Q: How does a binder grip exposed β-strands where greasy side chains sit among charged ones? That is the problem posed by this lasso peptide biosynthesis PqqD family chaperone from Actinomycetes.

The target is: MMLALPREVVLTETESGAVLLNERDGRFWRLNGSGTVALRLLLEGRTPQEAAERLSGGERFRERALADVRGLVDALRAAGLVVVR

The starting nanobody is: QVQLVESGGGMVQPGGSLRLSCAASGFTFSDDFMAWVRRAPGKGPEWVSTILDDGKNTYYADSVKGRFTISRDNAKNTLYLQMNSLKPEDTALYYCAREEFDEGPTLERPETYWGQGTQVTVSS

Structure prediction before any mutation:
């Protein structure tokens, strides 16, 4: 899976996570710290599994982290903040 | 009871400058993102600029980049918009907007609260 930001969407990292802004209409979303790391990895071309491994810190939490990463992708796509290429 | 009171609007010639203020009360100003939105005659609302709670991260619509500067003074609970090189197309009612987030979600939209607006008119 390869994700990209639409032309009108800007991602800015902040101290508390990131902001995704639609520059066409000014709607924006806040992304927490772990979501920010996940999205950056996915935009770089990493798989959801790779992002989950980076976030989990251990085998115990890997399945939950993967579910969270996949849920994040679904939410981002539903909000029009990413596209699959 | 959230209150946002905009001021500083007025009539100015093209090329001129204005500074808008928004006095905020009834909430913890420093916890929230703030924005300016404008509504020109006969048009829907147009986002102008957003500033995050830290006062350092700012965003601008393409139509105002390089001409407008958003800022905030968290000690005074006040949001500002410095508008330079004003053009007739900047004529609009300018609203201060509070963007409140809940705790928790990985990805979240804010709840938005509006002021009553201050009129800016740019004409010769």
């Amino acid at each position: 899976m390869m994700l990209a930001l639409p032309r009108e969407v800007v991602l800015t990292e902040t101290e508390s996570g990131a902001v995704l802004l639609n520059e066409r209409d000014g709607r924006f979303w806040r992304l927490n710290g772990s979501g920010t790391v996940a999205l950056r990895l996915l935009l770089e071309g990493r798989t959801p599994q790779e992002a989950a491994e980076r976030l989990s810190g251990g085998e115990r939490f890997r399945e939950r982290a993967l579910a969270d990463v996949r849920g994040l992708v679904d939410a981002l796509r539903a909000a029009g903040l990413v596209v699959v290429r | 009871q959230v209150q946002l009171v905009e001021s500083g609007g007025g009539m100015v010639q093209p090329g001129g400058s204005l500074r808008l203020s928004c006095a905020a009360s009834g909430f913890t100003f420093s916890d929230d993102f703030m924005a300016w939105v404008r509504r020109a005659p006969g048009k829907g609302p147009e986002w102008v600029s957003t500033i995050l709670d830290d006062g350092k991260n700012t965003y601008y619509a393409d139509s105002v980049k390089g001409r407008f500067t958003i800022s905030r003074d968290n000690a005074k609970n006040t949001l500002y918009l410095q508008m330079n090189s004003l053009k007739p197309e900047d004529t609009a009612l300018y609203y201060c907007a509070r963007e409140e987030f809940d705790e928790g979600p990985t990805l979240e939209r804010p709840e938005t609260y509006w002021g009553q607006g201050t009129q800016v008119t740019v004409s010769s």

A: It has to cover the nonpolar surface while accommodating the charges. The nanobody's CDR3 runs along target R27 to N32, while CDR1, CDR2 and the framework cover the area around target V19 and L21. Numbering is sequential along each chain, not by an antibody scheme. All structures and outcomes here come from computational prediction, not from an assay.

Q: The start is our first reference. Its Y59 rests on target L21, G104 grazes N32, and T106 touches L72 and shares a backbone hydrogen bond with N32. Does binding get worse or better with Y59L, G104A and T106I?

A: Worse, the prediction says. The mutant has no reliable placement, so the contacts cannot show which mutation is responsible.

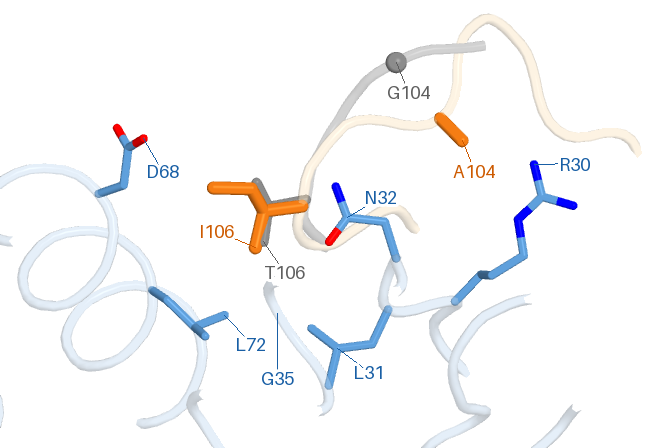
T106I and G104A near target N32 and L72, with old side chains gray, new ones orange and target residues blue. Dashes in these pictures mark polar contacts in a single prediction; the text follows the consensus of the predictions, so the two can differ.

Q: In CDR3, L107 sits among target W29, L31, A75, L76 and L81. Binder R109 lies against R27 and W29 and hydrogen-bonds to the F28 backbone. How do L107I and R109E change binding?

A: They boost predicted binding, and this mutant becomes the reference. I107 touches target W29, L31, L72 and L76, while E109 keeps W29 and forms a salt bridge with R27. Pairing opposite charges plausibly helps, though both mutations arrive together.

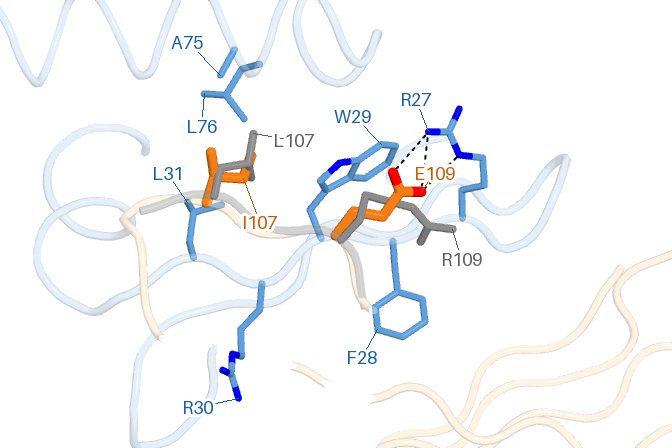
L107I and R109E beside target R27, W29, L31 and L76.

Q: Is E109R alone, replacing that partner of target R27, a favourable change?

A: No, it is predicted to be strongly unfavourable, with no dependable pose. In this loop, with isoleucine at 107, the salt bridge appears to matter.

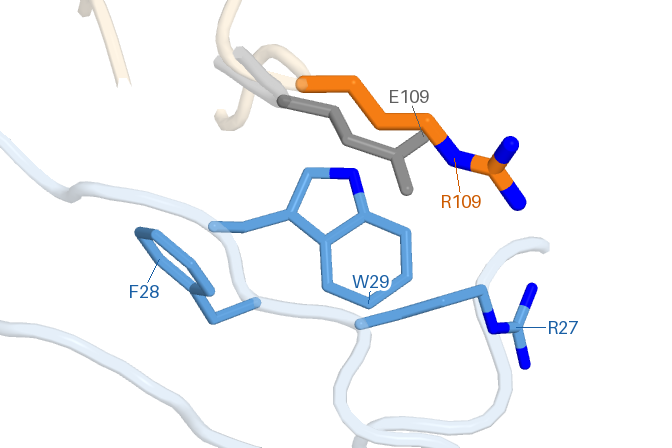
E109R beside target R27, F28 and W29.

Q: Binder E99 touches target F28, P105 brushes N32, and E109 pairs with R27. Is binding enhanced by E99L, P105Y and E109S?

A: No, predicted binding is diminished. L99 still meets F28, but neither Y105 nor S109 holds a lasting contact. The lost salt bridge may contribute.

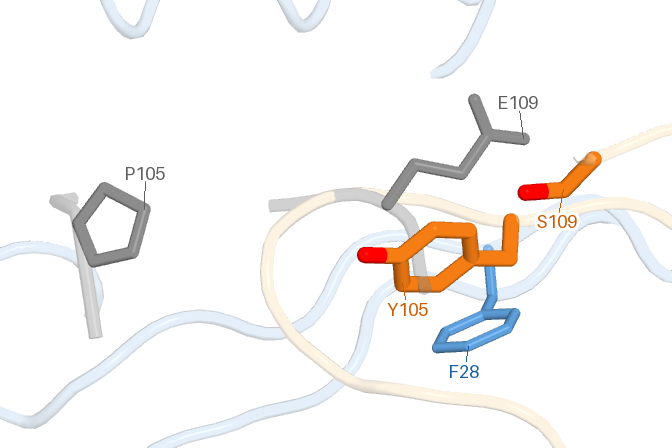
P105Y and E109S with target F28, the old binder laid onto the new pose.

Q: Binder E103 skims target R30, T106 holds N32 and L72, and I107 sits by W29 and L76. Is binding worse or better with E103W, T106Q and I107L?

A: Much worse, by prediction, and the pose is uncertain. Leucine already fits at 107 in the starting design, which casts some suspicion on the other two mutations.

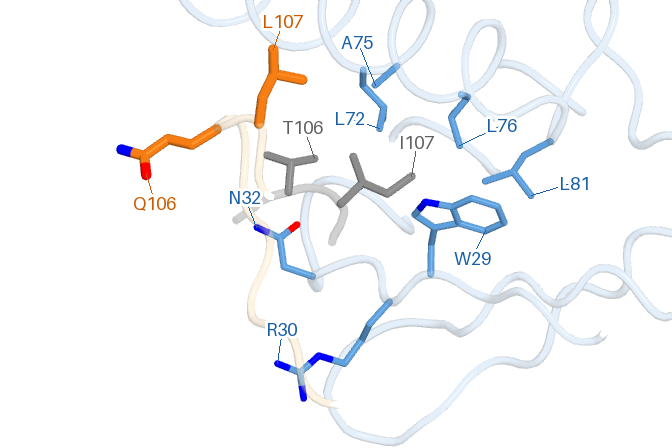
I107L and T106Q near target W29, N32 and L76, laid onto the earlier design's pose.

Q: P110 in CDR3 lies against target F28. What does P110I do to binding?

A: It sharply erodes predicted binding, leaving no trustworthy pose. Proline both restricts the backbone and offers a compact ring to an aromatic face, and isoleucine probably cannot do the same through greasiness alone.

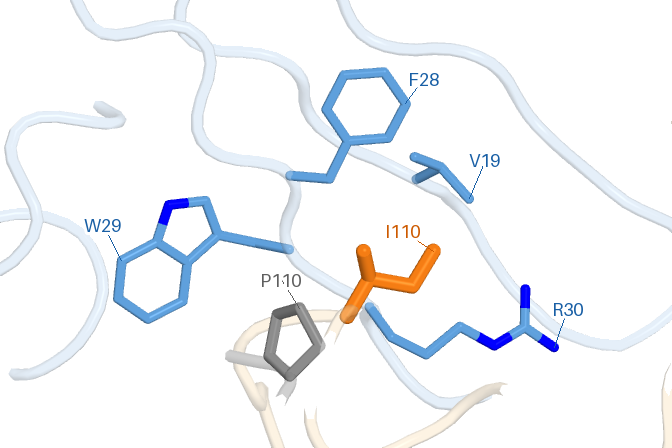
P110I near target V19, F28, W29 and R30.

Q: Binder P105 makes only glancing contact with target N32. Is P105G favourable?

A: Yes, strongly favourable in the prediction, and it joins the reference. G105 also just grazes N32, so contacts do not explain the gain. Glycine allows backbone angles that proline forbids, which may let its neighbours settle more easily.

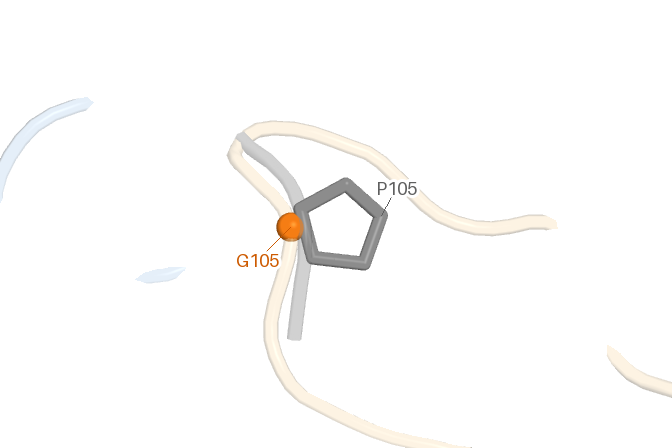
P105G, with no target residue close enough to be drawn.

Q: With G105 near target N32 and P110 on target F28, is binding enhanced by G105Y plus P110D?

A: No, it is computed to be greatly diminished, with no clear placement. Losing glycine's freedom and putting a charge against F28 could each be costly.

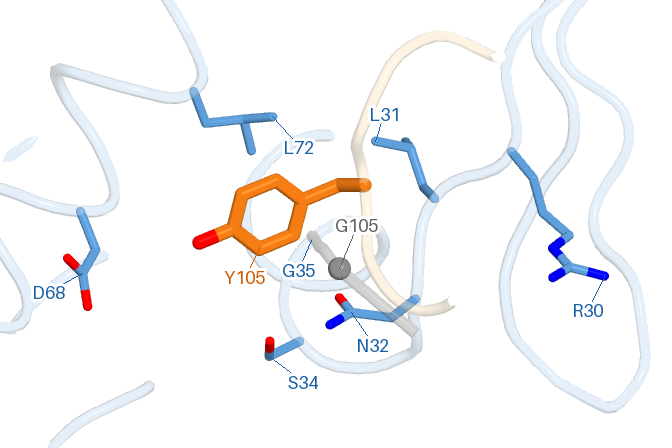
G105Y near target L31, N32 and G35, laid onto the earlier design's pose.

Q: Binder E99 and P110 both touch target F28, and E109 meets R27 and W29. Do E99W, E109M and P110Y make binding worse or better?

A: Far worse is the expectation, and no convincing pose emerges. Two large rings may crowd F28, and methionine cannot form a salt bridge, but these effects cannot be separated.

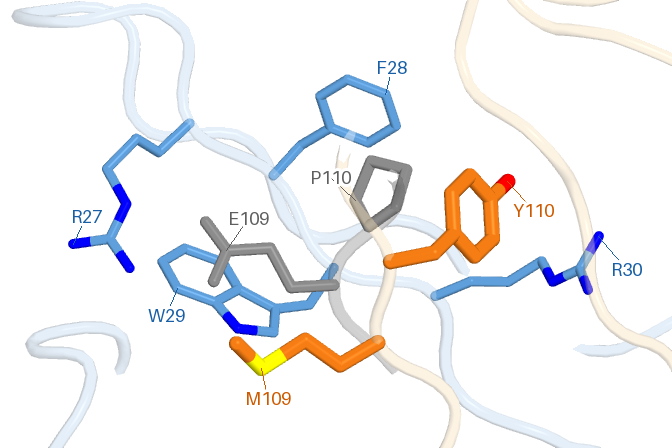
E109M and P110Y near target R27, F28 and W29, laid onto the earlier design's pose.

Q: E100 in CDR3 has no stable target contact, I107 sits among W29, L31, L72 and L76, and E109 pairs with R27. How do E100S, I107L and E109R change binding?

A: They boost modelled binding, and all three carry forward. L107 regains target A75 and L81. R109 again lies against R27 and W29 and hydrogen-bonds to the F28 backbone, while S100 makes no lasting contact. Since E109R alone fares so badly earlier, its effect seems to depend on the rest of the loop. L107, G105 or the loss of charge at 100 could make the difference.

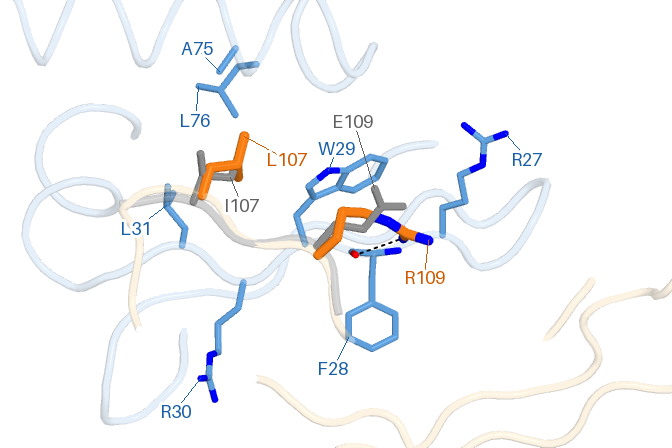
I107L and E109R beside target R27, F28, W29 and A75.

Q: F33 in CDR1 covers target V19 and F28, and L52 in CDR2 also meets V19. Is F33Y with L52V favourable?

A: No, the forecast is highly unfavourable, with the pose unresolved. Tyrosine may push a hydroxyl into a nonpolar patch, and the shorter valine may fail to reach V19.

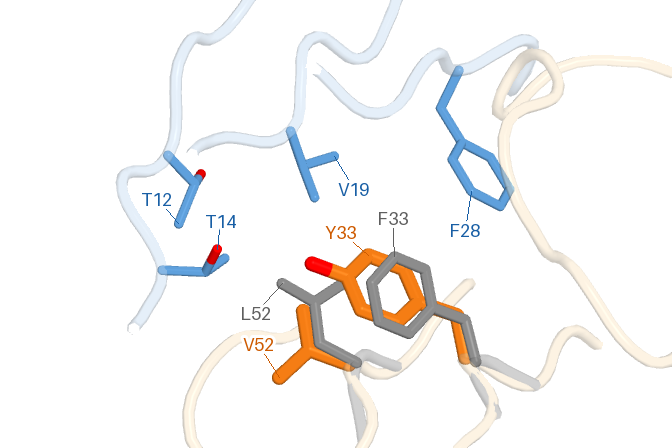
F33Y and L52V near target V19 and F28, laid onto the earlier design's pose.

Q: Binder R109 bonds to the backbone of target F28, and P110 rests against that same residue. Is binding enhanced by R109F and P110Y?

A: No, predicted binding falls steeply, and the mutant cannot be placed reliably. Phenylalanine lacks arginine's hydrogen-bond donors, though losing the proline might be enough by itself.

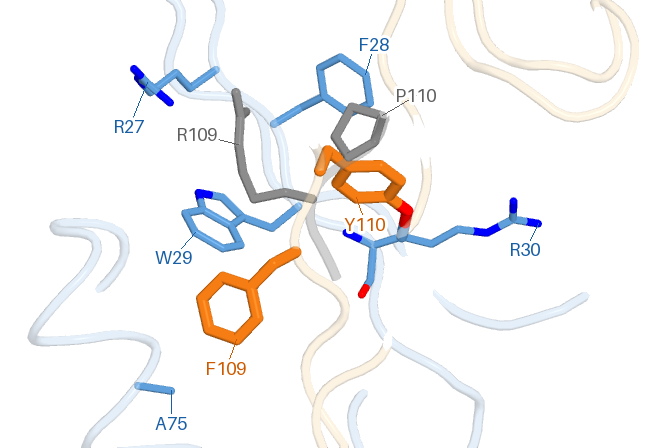
R109F and P110Y beside target R27, F28 and W29.

Q: Binder F33 spans target V19 and F28, and N57 in CDR2 touches T12. Is binding worse or better with F33V and N57Q?

A: Worse, as modelled. Q57 still touches T12, while V33 keeps F28 but loses V19. Valine is probably too small to span both, although N57Q may share the blame.

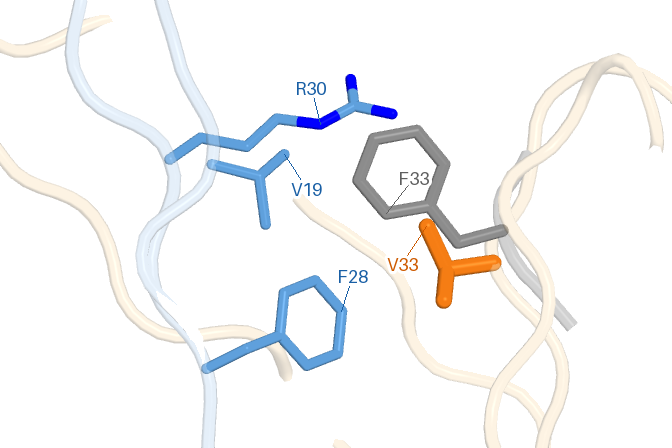
F33V near target V19, F28 and R30.

Q: In the reference, N57 touches target T12, while Y59 hydrogen-bonds to T12 and covers V10 and L21. Binder T106 meets N32 and L72. How do N57S, Y59D and T106V change binding?

A: They are predicted to erode it severely, with no settled pose. Aspartate would replace an aromatic cover with a charge, and valine lacks threonine's hydroxyl, but no single cause is isolated.

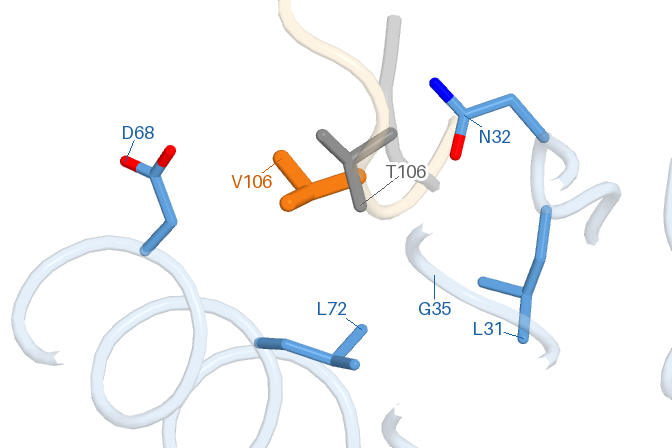
T106V near target L31, N32 and L72.

Q: Is Y59N with P110N favourable, given that Y59 meets target V10, T12 and L21, and P110 meets F28?

A: No, it is computed to be very unfavourable, and the placement is doubtful. Small polar amides are probably poor substitutes for rings on these nonpolar patches.

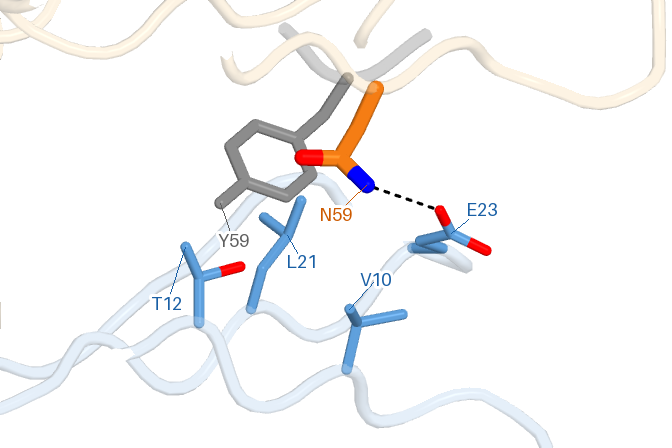
Y59N near target V10, T12 and L21.

Q: Binder E108 pairs backbone to backbone with target R30, close to where P110 meets F28. Is binding enhanced by E108D and P110W?

A: No, it is expected to be much diminished, again without a credible pose. Aspartate could in principle keep a backbone bond, so the lost proline is the likelier cause, though E108D is not tested alone.

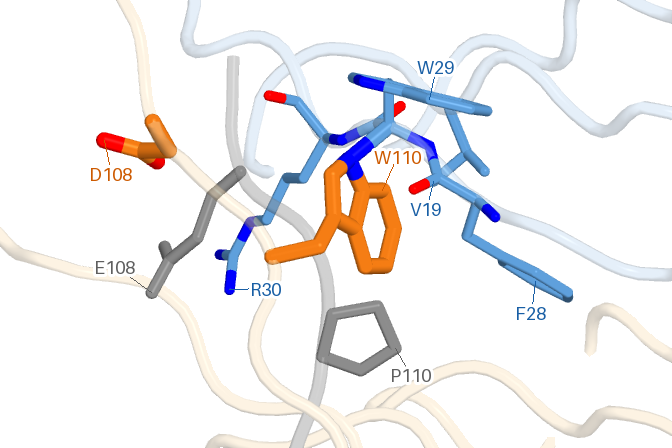
P110W and E108D near target F28, W29 and R30.

Q: Which design ranks highest overall?

A: The reference carrying E100S and P105G, its only differences from the start. It is predicted to bind far better than the start, with a confidently modelled interface.

Its sequence is: QVQLVESGGGMVQPGGSLRLSCAASGFTFSDDFMAWVRRAPGKGPEWVSTILDDGKNTYYADSVKGRFTISRDNAKNTLYLQMNSLKPEDTALYYCARESFDEGGTLERPETYWGQGTQVTVSS

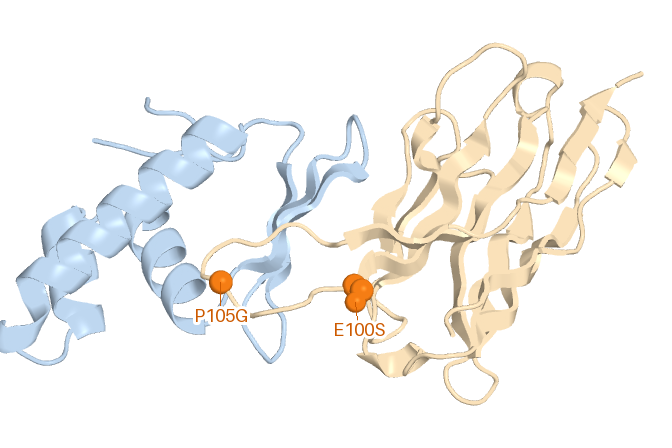
The whole final complex, with the target pale blue, the binder pale orange and side chains that differ from the start as orange spheres.

Q: So what does this target want from a binder?

A: The predictions favour nonpolar cover for its strands. Binder F33, F101 and P110 gather around target F28 along with E99, while F33 and L52 cover V19. Binder W47, T50 and Y59 cover L21, with Y59 also hydrogen-bonding to T12, and K65 forms a salt bridge with target E23.

They also favour a CDR3 whose backbone, at T106 and E108, bonds to target N32 and R30, with an aliphatic side chain at 107 between target W29 and the helix bearing L76. Positions 107 and 109 are best judged together: glutamate beats arginine alongside I107 and P105, yet the top design has L107 with R109. Glycine at 105 gives the clearest single gain despite hardly meeting the target.

Above all, the predictions argue against replacing P110, since every mutant that does so ranks far worse. Mutants that change F33, Y59 or T106 also lose ground, though always with other mutations present, so those warnings are less certain.